Shaping a nanobody against YqfC

Our target was YqfC, a sporulation protein from Clostridia, and the sequence we used may be just one domain of it.

Target sequence: MEEKGERLKLSFGNMLEIPREILMDLPKITLIGDQQFIMENHRGIIEFTGNKVRIAAASGEVEVRGNGLVIRSIFSEEIVLEGKIGSVSFVG

Starting nanobody: QVQLQESGGGLVQAGGSLRLSCAASGSITNPLAMTWYRQAPGKQREWVATMYIDGKTDYASSVEGRFTLSRDNAKNTVYLQMNSLKPEDTAVYYCNLIGSTAAYWGQGTQVTVSS

Structure prediction before any mutation:
Amino acid sequence: MEEKGERLKLSFGNMLEIPREILMDLPKITLIGDQQFIMENHRGIIEFTGNKVRIAAASGEVEVRGNGLVIRSIFSEEIVLEGKIGSVSFVG
Amino acid sequence: QVQLQESGGGLVQAGGSLRLSCAASGSITNPLAMTWYRQAPGKQREWVATMYIDGKTDYASSVEGRFTLSRDNAKNTVYLQMNSLKPEDTAVYYCNLIGSTAAYWGQGTQVTVSS
Repeated sequence: MEEKGERLKLSFGNMLEIPREILMDLPKITLIGDQQFIMENHRGIIEFTGNKVRIAAASGEVEVRGNGLVIRSIFSEEIVLEGKIGSVSFVG
Repeated sequence: QVQLQESGGGLVQAGGSLRLSCAASGSITNPLAMTWYRQAPGKQREWVATMYIDGKTDYASSVEGRFTLSRDNAKNTVYLQMNSLKPEDTAVYYCNLIGSTAAYWGQGTQVTVSS
């Protein structure tokens, strides 16, 4: 029943494989130029203006800053933003 | 123009329950999600929960398991059922409608949880 005692230990032969559970929990962010932002594994929108979108993730927030930001679509599976994207930040 | 009205706040003892309502009126184009936030005195506004247009819900970890979203599409109303309330839940609760180009805010409703 102990699940948090398992950690990846680096060894010479297996040091770069990231466990699937960790990859499935991480936000997956795709940028198409500075025009489109796509985020999977989000935990909802915290704040939305035309200059800033704050999106919850499992381990913090993702903040998108820009100009003319709109939400093209939002579902539990993904968020799509469009606009002029200036920065994407992970905020802890 | 979209207008949002929160209701259902009040004073409640710890361990008690409240049900908040957020009713939307006016012309609503491209609604994507309806969201609850809260703000306690001296603190930043905190996301609480979101209901998406497809009916799925997400919750902040601090409220998951105690708060439940539901909706009545005929009334354009989203509800936040708050159970097992704690003094830390004391705040003004705001509802927010997220559309594709704009967000709309209600005026807020006070929730006070006494020990």

The site was built from the target's strand residues I46 to F48, R54, E61 and V70 to F75, together with loop residues H42 to I45 and S76. Numbering runs sequentially along each chain, without an antibody scheme. All structures and binding outcomes here were computed, not measured. Each round edited the nanobody and was compared with the parent, meaning the best design up to then.

Round 1. We began with L32Y and D58H. In CDR1, L32 lay against the target's I71 and I74, while D58 in CDR2 grazed its H42 and R43. Taken as a pair, the edits appeared to disfavor predicted binding, so the parent stayed. The variant had no reliable pose. Tyrosine may have been too bulky beside the isoleucines, but the histidine could equally have been responsible.

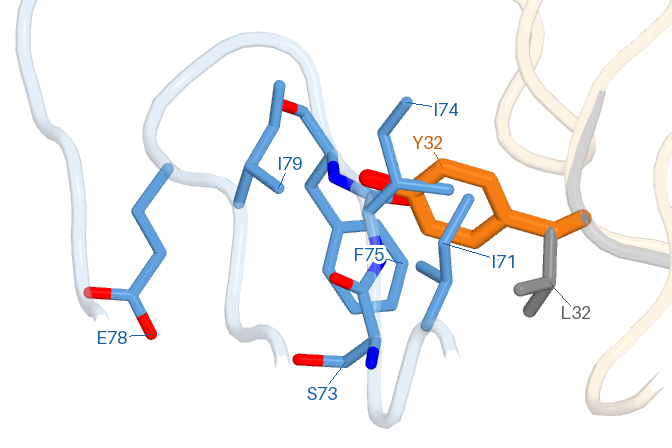
L32Y on the parent's pose near target I71, I74 and F75, with the old side chain gray, the new one orange and target residues blue. Dashes in these pictures mark polar contacts in a single prediction; the discussion ignores those that don't recur across predictions.

Round 2. Next came K56S and G99T. K56 in CDR2 rested on the target's S76 and formed a salt bridge with its E77; G99 in CDR3 brushed target F48 and I71. Predicted binding with these edits improved greatly, and the variant became the parent. S56 had no steady contact and T99 remained marginal, but the nanobody's N96 gained a hydrogen bond to the target's I45 backbone, and its A103 met target E47. Perhaps the interface settled better overall, though neither edit can claim the credit alone.

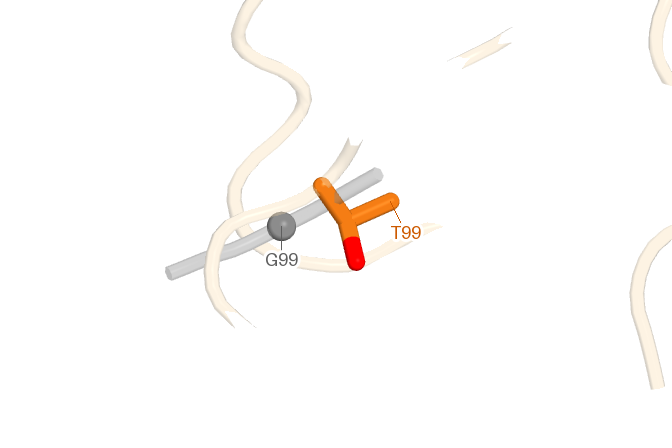
G99T, with no target residue close enough to be drawn.

Round 3. Y52L replaced a CDR2 ring that touched the target's H42, I74, F75 and S76. Here the takeaway was that predicted binding deteriorated sharply. Leucine kept only F75, the pose shifted, and the nanobody's Y37 lost a hydrogen bond to the target's R43 backbone. A broad, flat ring probably bridged this patch in a way a branched chain could not.

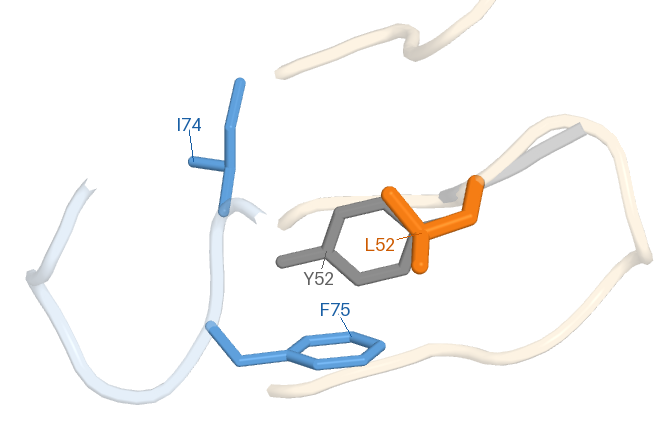
Y52L beside target I74 and F75, with the old binder laid onto the new pose.

Round 4. L32I altered the leucine on target I71 and I74, and S100Y a CDR3 serine whose backbone hydrogen-bonded to that of I71. Given both, the variant was expected to fall far short of the parent. No dependable pose emerged. Backbone bonds need close approach, which earlier branching at 32 or a large ring at 100 might have obstructed.

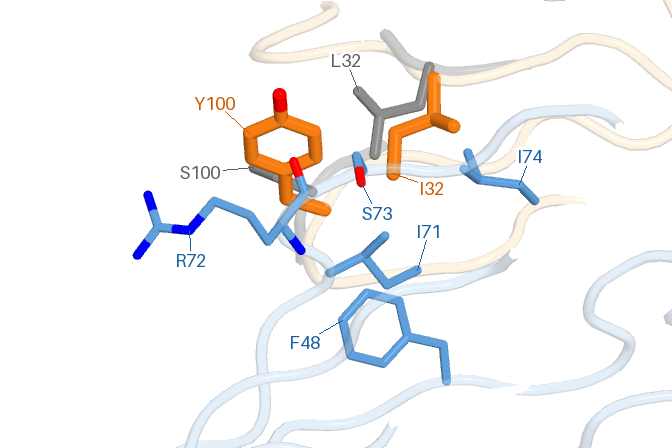
S100Y and L32I on the parent's pose, near target F48, I71, R72 and I74.

Round 5. We then tried D58I and N96F. By now D58 hydrogen-bonded to the target's S76, and N96 in CDR3 to its I45 backbone. Together, the edits appeared to weaken modelled binding. Both new residues only skimmed those partners, and the nanobody's Y37 left target I46 and traded its R43 backbone bond for one to I45. Neither hydrocarbon side chain can make the original hydrogen bond, a plausible reason for the decline.

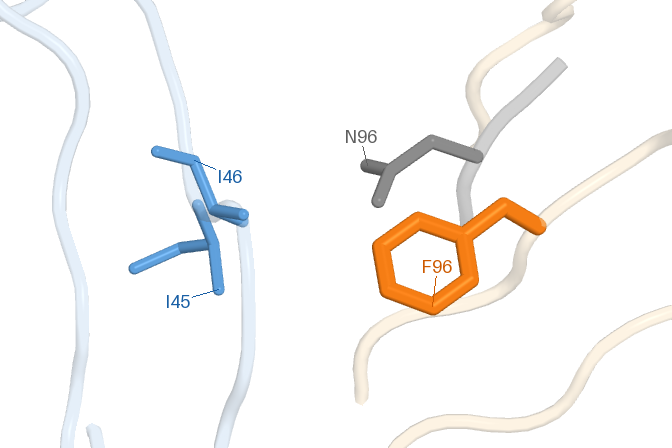
N96F beside target I45 and I46.

Round 6. Y52T changed the ring spanning target H42 and I74 to S76, and T101G a CDR3 residue at the fringe of target F48 and V70. Computed binding with this pair worsened severely, and the model could not place the nanobody with confidence. Losing the ring fitted round 3, although glycine might also have loosened CDR3.

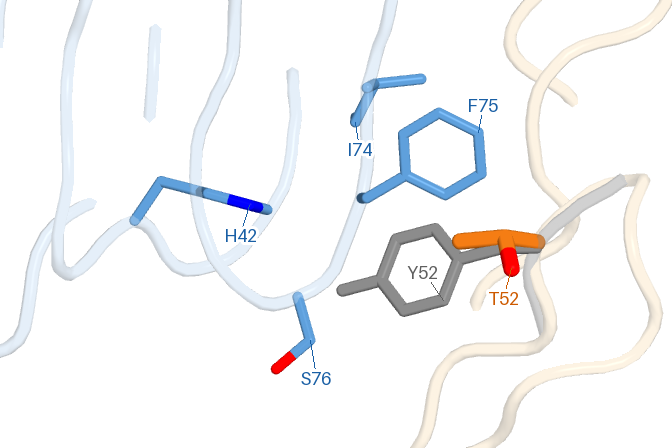
Y52T on the parent's pose, near target H42, I74, F75 and S76.

Round 7. L32F enlarged the residue on target I71 and I74, while A102L enlarged a CDR3 residue just reaching target F48. The verdict was a steep drop in predicted binding, with no trustworthy pose. Crowding was possible at either position. Tyrosine, isoleucine and phenylalanine at 32 had all fared poorly, but always alongside another edit.

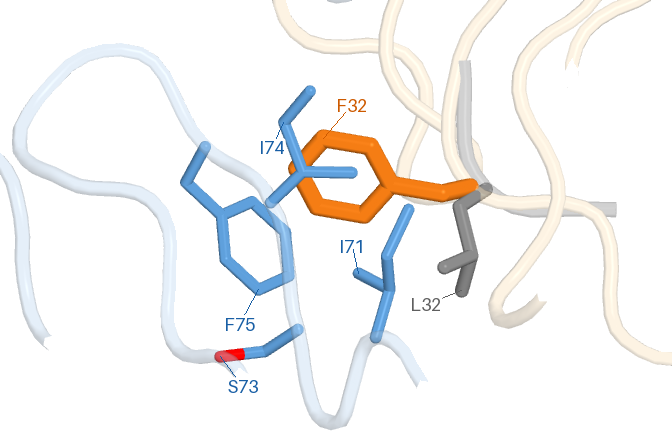
L32F on the parent's pose, near target I71, S73, I74 and F75.

Round 8. Here we had D54S and N96S. D54 in CDR2 leaned on the target's F75, and N96 bonded to its I45 backbone. With these edits, the variant was expected to bind much less well than the parent. Neither serine held a steady contact, and the nanobody's A33, I53 and A103 lost target I74, F75 and E47, respectively. Serine was probably too short to stand in at one or both positions.

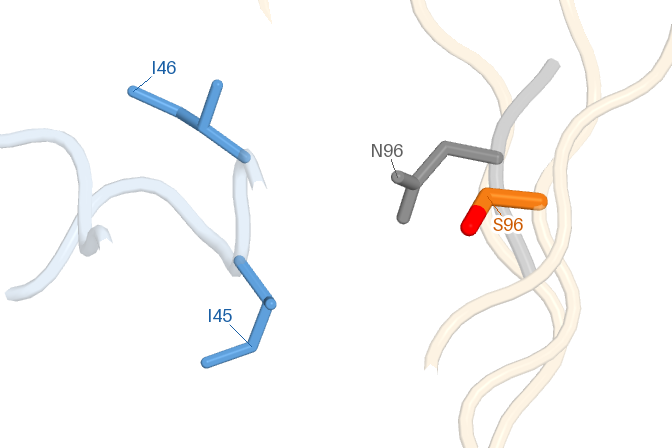
N96S beside target I45 and I46.

Round 9. I53S replaced a CDR2 isoleucine that sat against the target's F75. Taken on its own, it appeared to favor predicted binding, and we carried it forward. Serine scarcely reached F75, so the contacts did not explain the gain. They did suggest that hydrophobic packing from this position was dispensable.

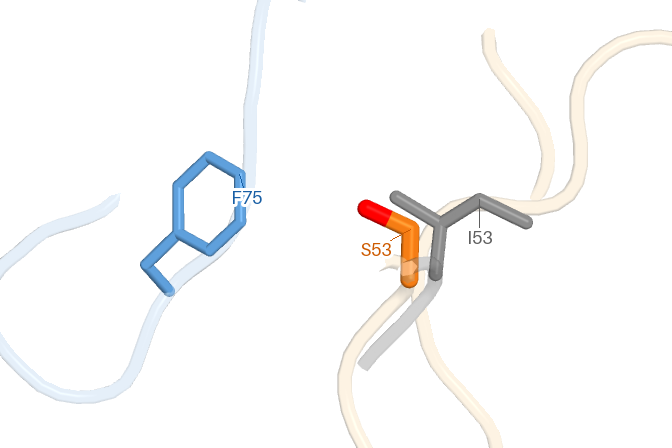
I53S beside target F75.

Round 10. S56D put a negative charge on a CDR2 position with no steady target contact. Modelled binding with this edit worsened greatly. D56 hydrogen-bonded to the target's S76, while the nanobody's D58 lost its own bond there. So the new bond was only an exchange, and it likely came with repulsion from the nanobody's neighboring aspartates or the target's E77.

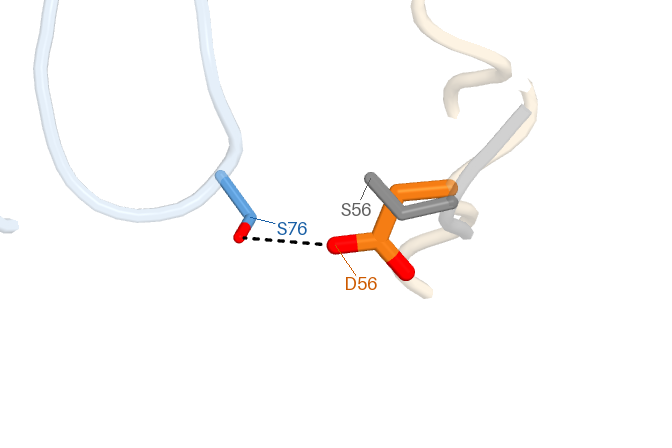
S56D beside target S76.

Round 11. Y52W and D58Q changed the ring over target H42 and I74 to S76, and the aspartate bonded to S76. The upshot was that predicted binding deteriorated badly. The pose was uncertain. Tryptophan's double ring may have overfilled the space, or glutamine may have been a poor substitute for the shorter, charged aspartate.

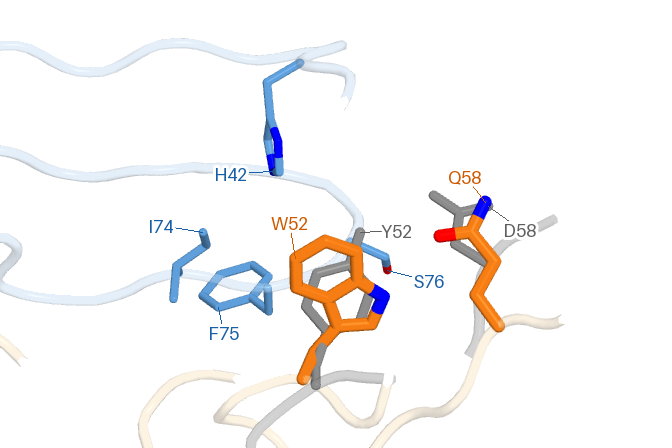
Y52W and D58Q near target H42, I74, F75 and S76.

Round 12. I98V and A103L both lay in CDR3. I98 touched the target's I45 and I74, whereas A103 now made only glancing contact with its I46, E47 and F48. Given these edits, the variant was expected to surpass the parent, and it took its place. Valine kept both partners, and leucine lay along target I45 through F48. Covering that largely hydrophobic stretch plausibly helped, though the edits were never separated.

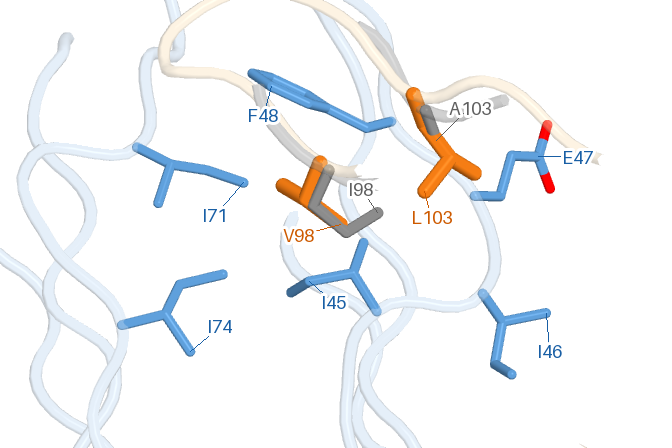
I98V and A103L among target I45 to F48, I71 and I74.

Round 13. A33M lengthened a CDR1 residue on the target's I74, and V98F enlarged the valine touching its I45 and I74. In combination, they appeared to strongly disfavor predicted binding. No convincing pose remained. Both added bulk around I74, where there may have been little room to spare.

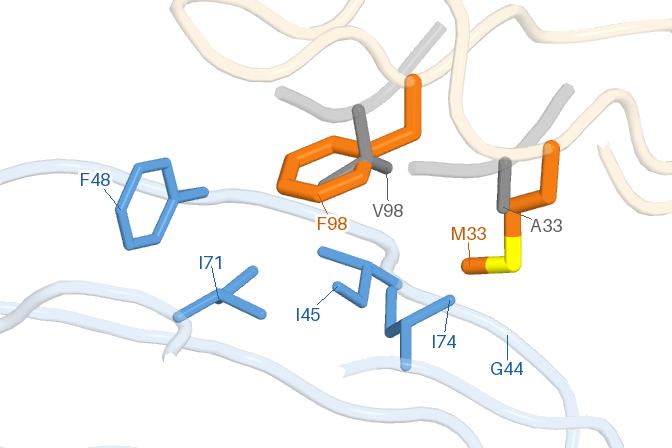
V98F and A33M near target I45, F48, I71 and I74.

Round 14. We next combined N96S and S100I, at residues hydrogen-bonded to the target's backbone at I45 and I71, respectively. Computed binding with them fell sharply, and the nanobody had no well-defined placement. Serine had lost the I45 bond in round 8, and isoleucine offers no polar side chain, so both backbone attachments may have suffered.

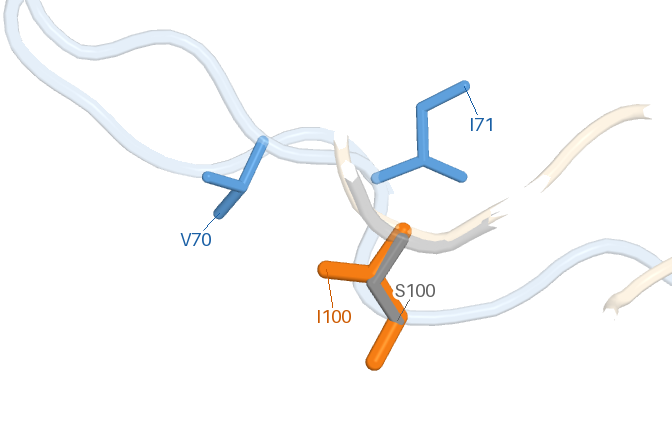
S100I on the parent's pose, near target V70 and I71.

Round 15. Y52V removed the ring contacting target H42, I74, F75 and S76. The takeaway was that predicted binding deteriorated. Valine kept I74 and F75, but the nanobody's D54 lost F75 and its D58 lost the S76 bond. The ring seemed to support its CDR2 neighbors too. Valine cost less than leucine had on an earlier parent, so size alone was probably not the explanation.

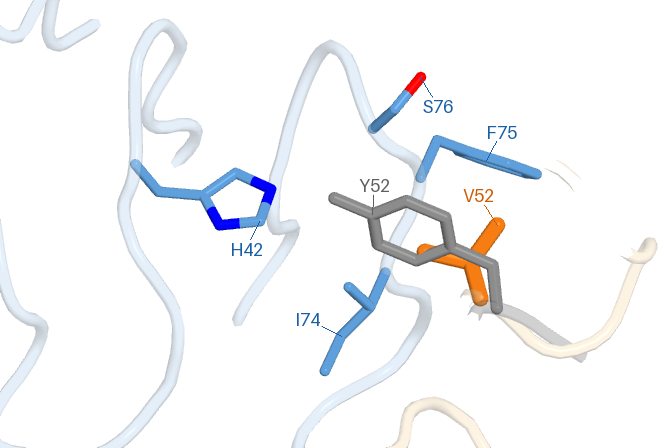
Y52V beside target H42, I74, F75 and S76.

Round 16. T101W enlarged the CDR3 threonine that skirted target F48 and V70. Given this edit, the variant was expected to trail the parent by a wide margin. The nanobody adopted a different pose, with tryptophan against the target's H42, R43 and G44. Those new contacts presumably could not repay the loss of the original arrangement.

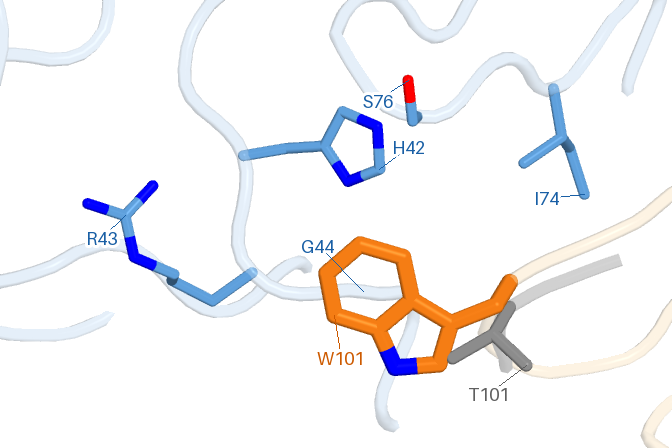
T101W near target H42, R43 and G44, with the old binder laid onto the new pose.

Round 17. S53I and A102S changed residues in faint contact with the target's F75 and F48, respectively. Taken together, they appeared to be binding-neutral in the model, and the parent stayed. Isoleucine regained its packing on F75, S102 remained peripheral, and the nanobody's L32 picked up target S73. Again, packing from position 53 brought no evident benefit, though the second edit could have masked an effect.

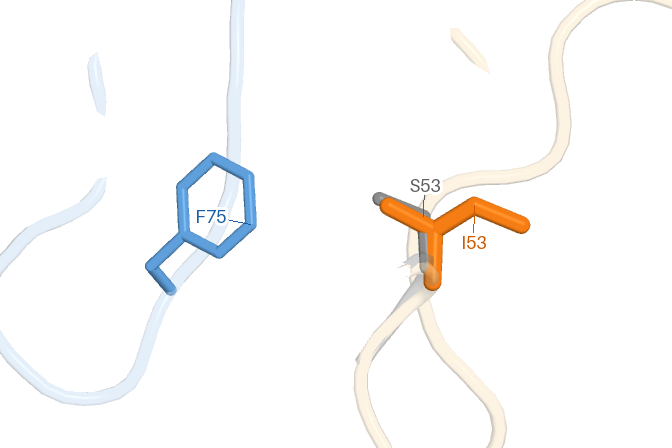
S53I beside target F75.

Round 18. D54W replaced the aspartate on target F75, and V98L the valine on target I45 and I74. Predicted binding with the pair worsened. Tryptophan still met F75, and leucine added target F48 and I71, but the nanobody's L32, A33 and Y52 lost target I71, I74 and H42, respectively. One or both larger residues may have pushed established contacts apart.

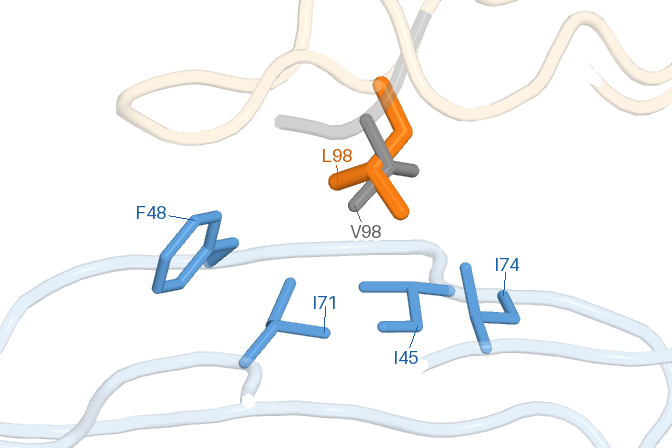
V98L among target I45, F48, I71 and I74.

Round 19. Y52F removed the hydroxyl from the ring on target H42 and I74 to S76, and S100N changed the serine bonded to the target's I71 backbone. The takeaway was that predicted binding held steady, so we kept the parent. Phenylalanine preserved the ring's contacts. Asparagine kept the I71 bonds and added one to the target's R72 backbone, while the nanobody's L103 lost target I45. The ring apparently mattered more than its hydroxyl.

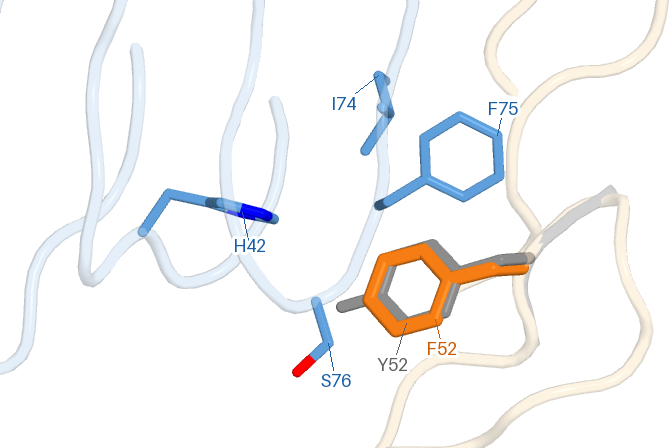
Y52F beside target H42, I74, F75 and S76.

The best design overall came from round 12 and carried I53S, K56S, I98V, G99T and A103L. It had a confidently modelled interface and was predicted to bind far better than the start.

Final nanobody: QVQLQESGGGLVQAGGSLRLSCAASGSITNPLAMTWYRQAPGKQREWVATMYSDGSTDYASSVEGRFTLSRDNAKNTVYLQMNSLKPEDTAVYYCNLVTSTALYWGQGTQVTVSS

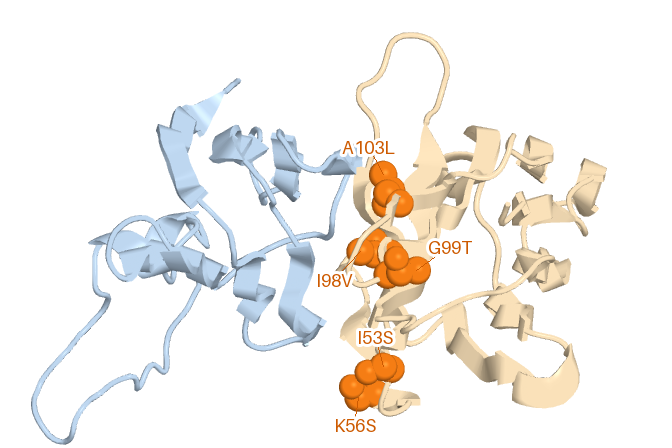
The final complex, with the target pale blue, the nanobody pale orange and side chains that differ from the start as orange spheres.

So what did this target want? The predictions favored a six-membered aromatic ring at nanobody position 52, spanning target H42, I74, F75 and S76, and compact hydrophobic residues, L32, A33 and V98, around target I74. They also favored leucine at 103 along target I45 to F48, though it arrived together with V98.

The preferred polar contacts were the nanobody's N96 to the target's I45 backbone, a small polar residue at 100 with its backbone paired to target I71, and D58 to target S76. The nanobody's framework contributed too: Y37, R45 and W105 surrounded target I46, R45 formed a salt bridge with target E61, and W47 rested on target R43. None of those framework residues was varied.

On the nanobody, the predictions argued against leucine or valine at 52, aspartate at 56 and tryptophan at 101. Less certainly, because the edits came in pairs, they discouraged replacing L32 or N96 and adding much bulk at 33, 98 or 100. They favored preserving the fit of the whole interface over gaining contacts at any single residue.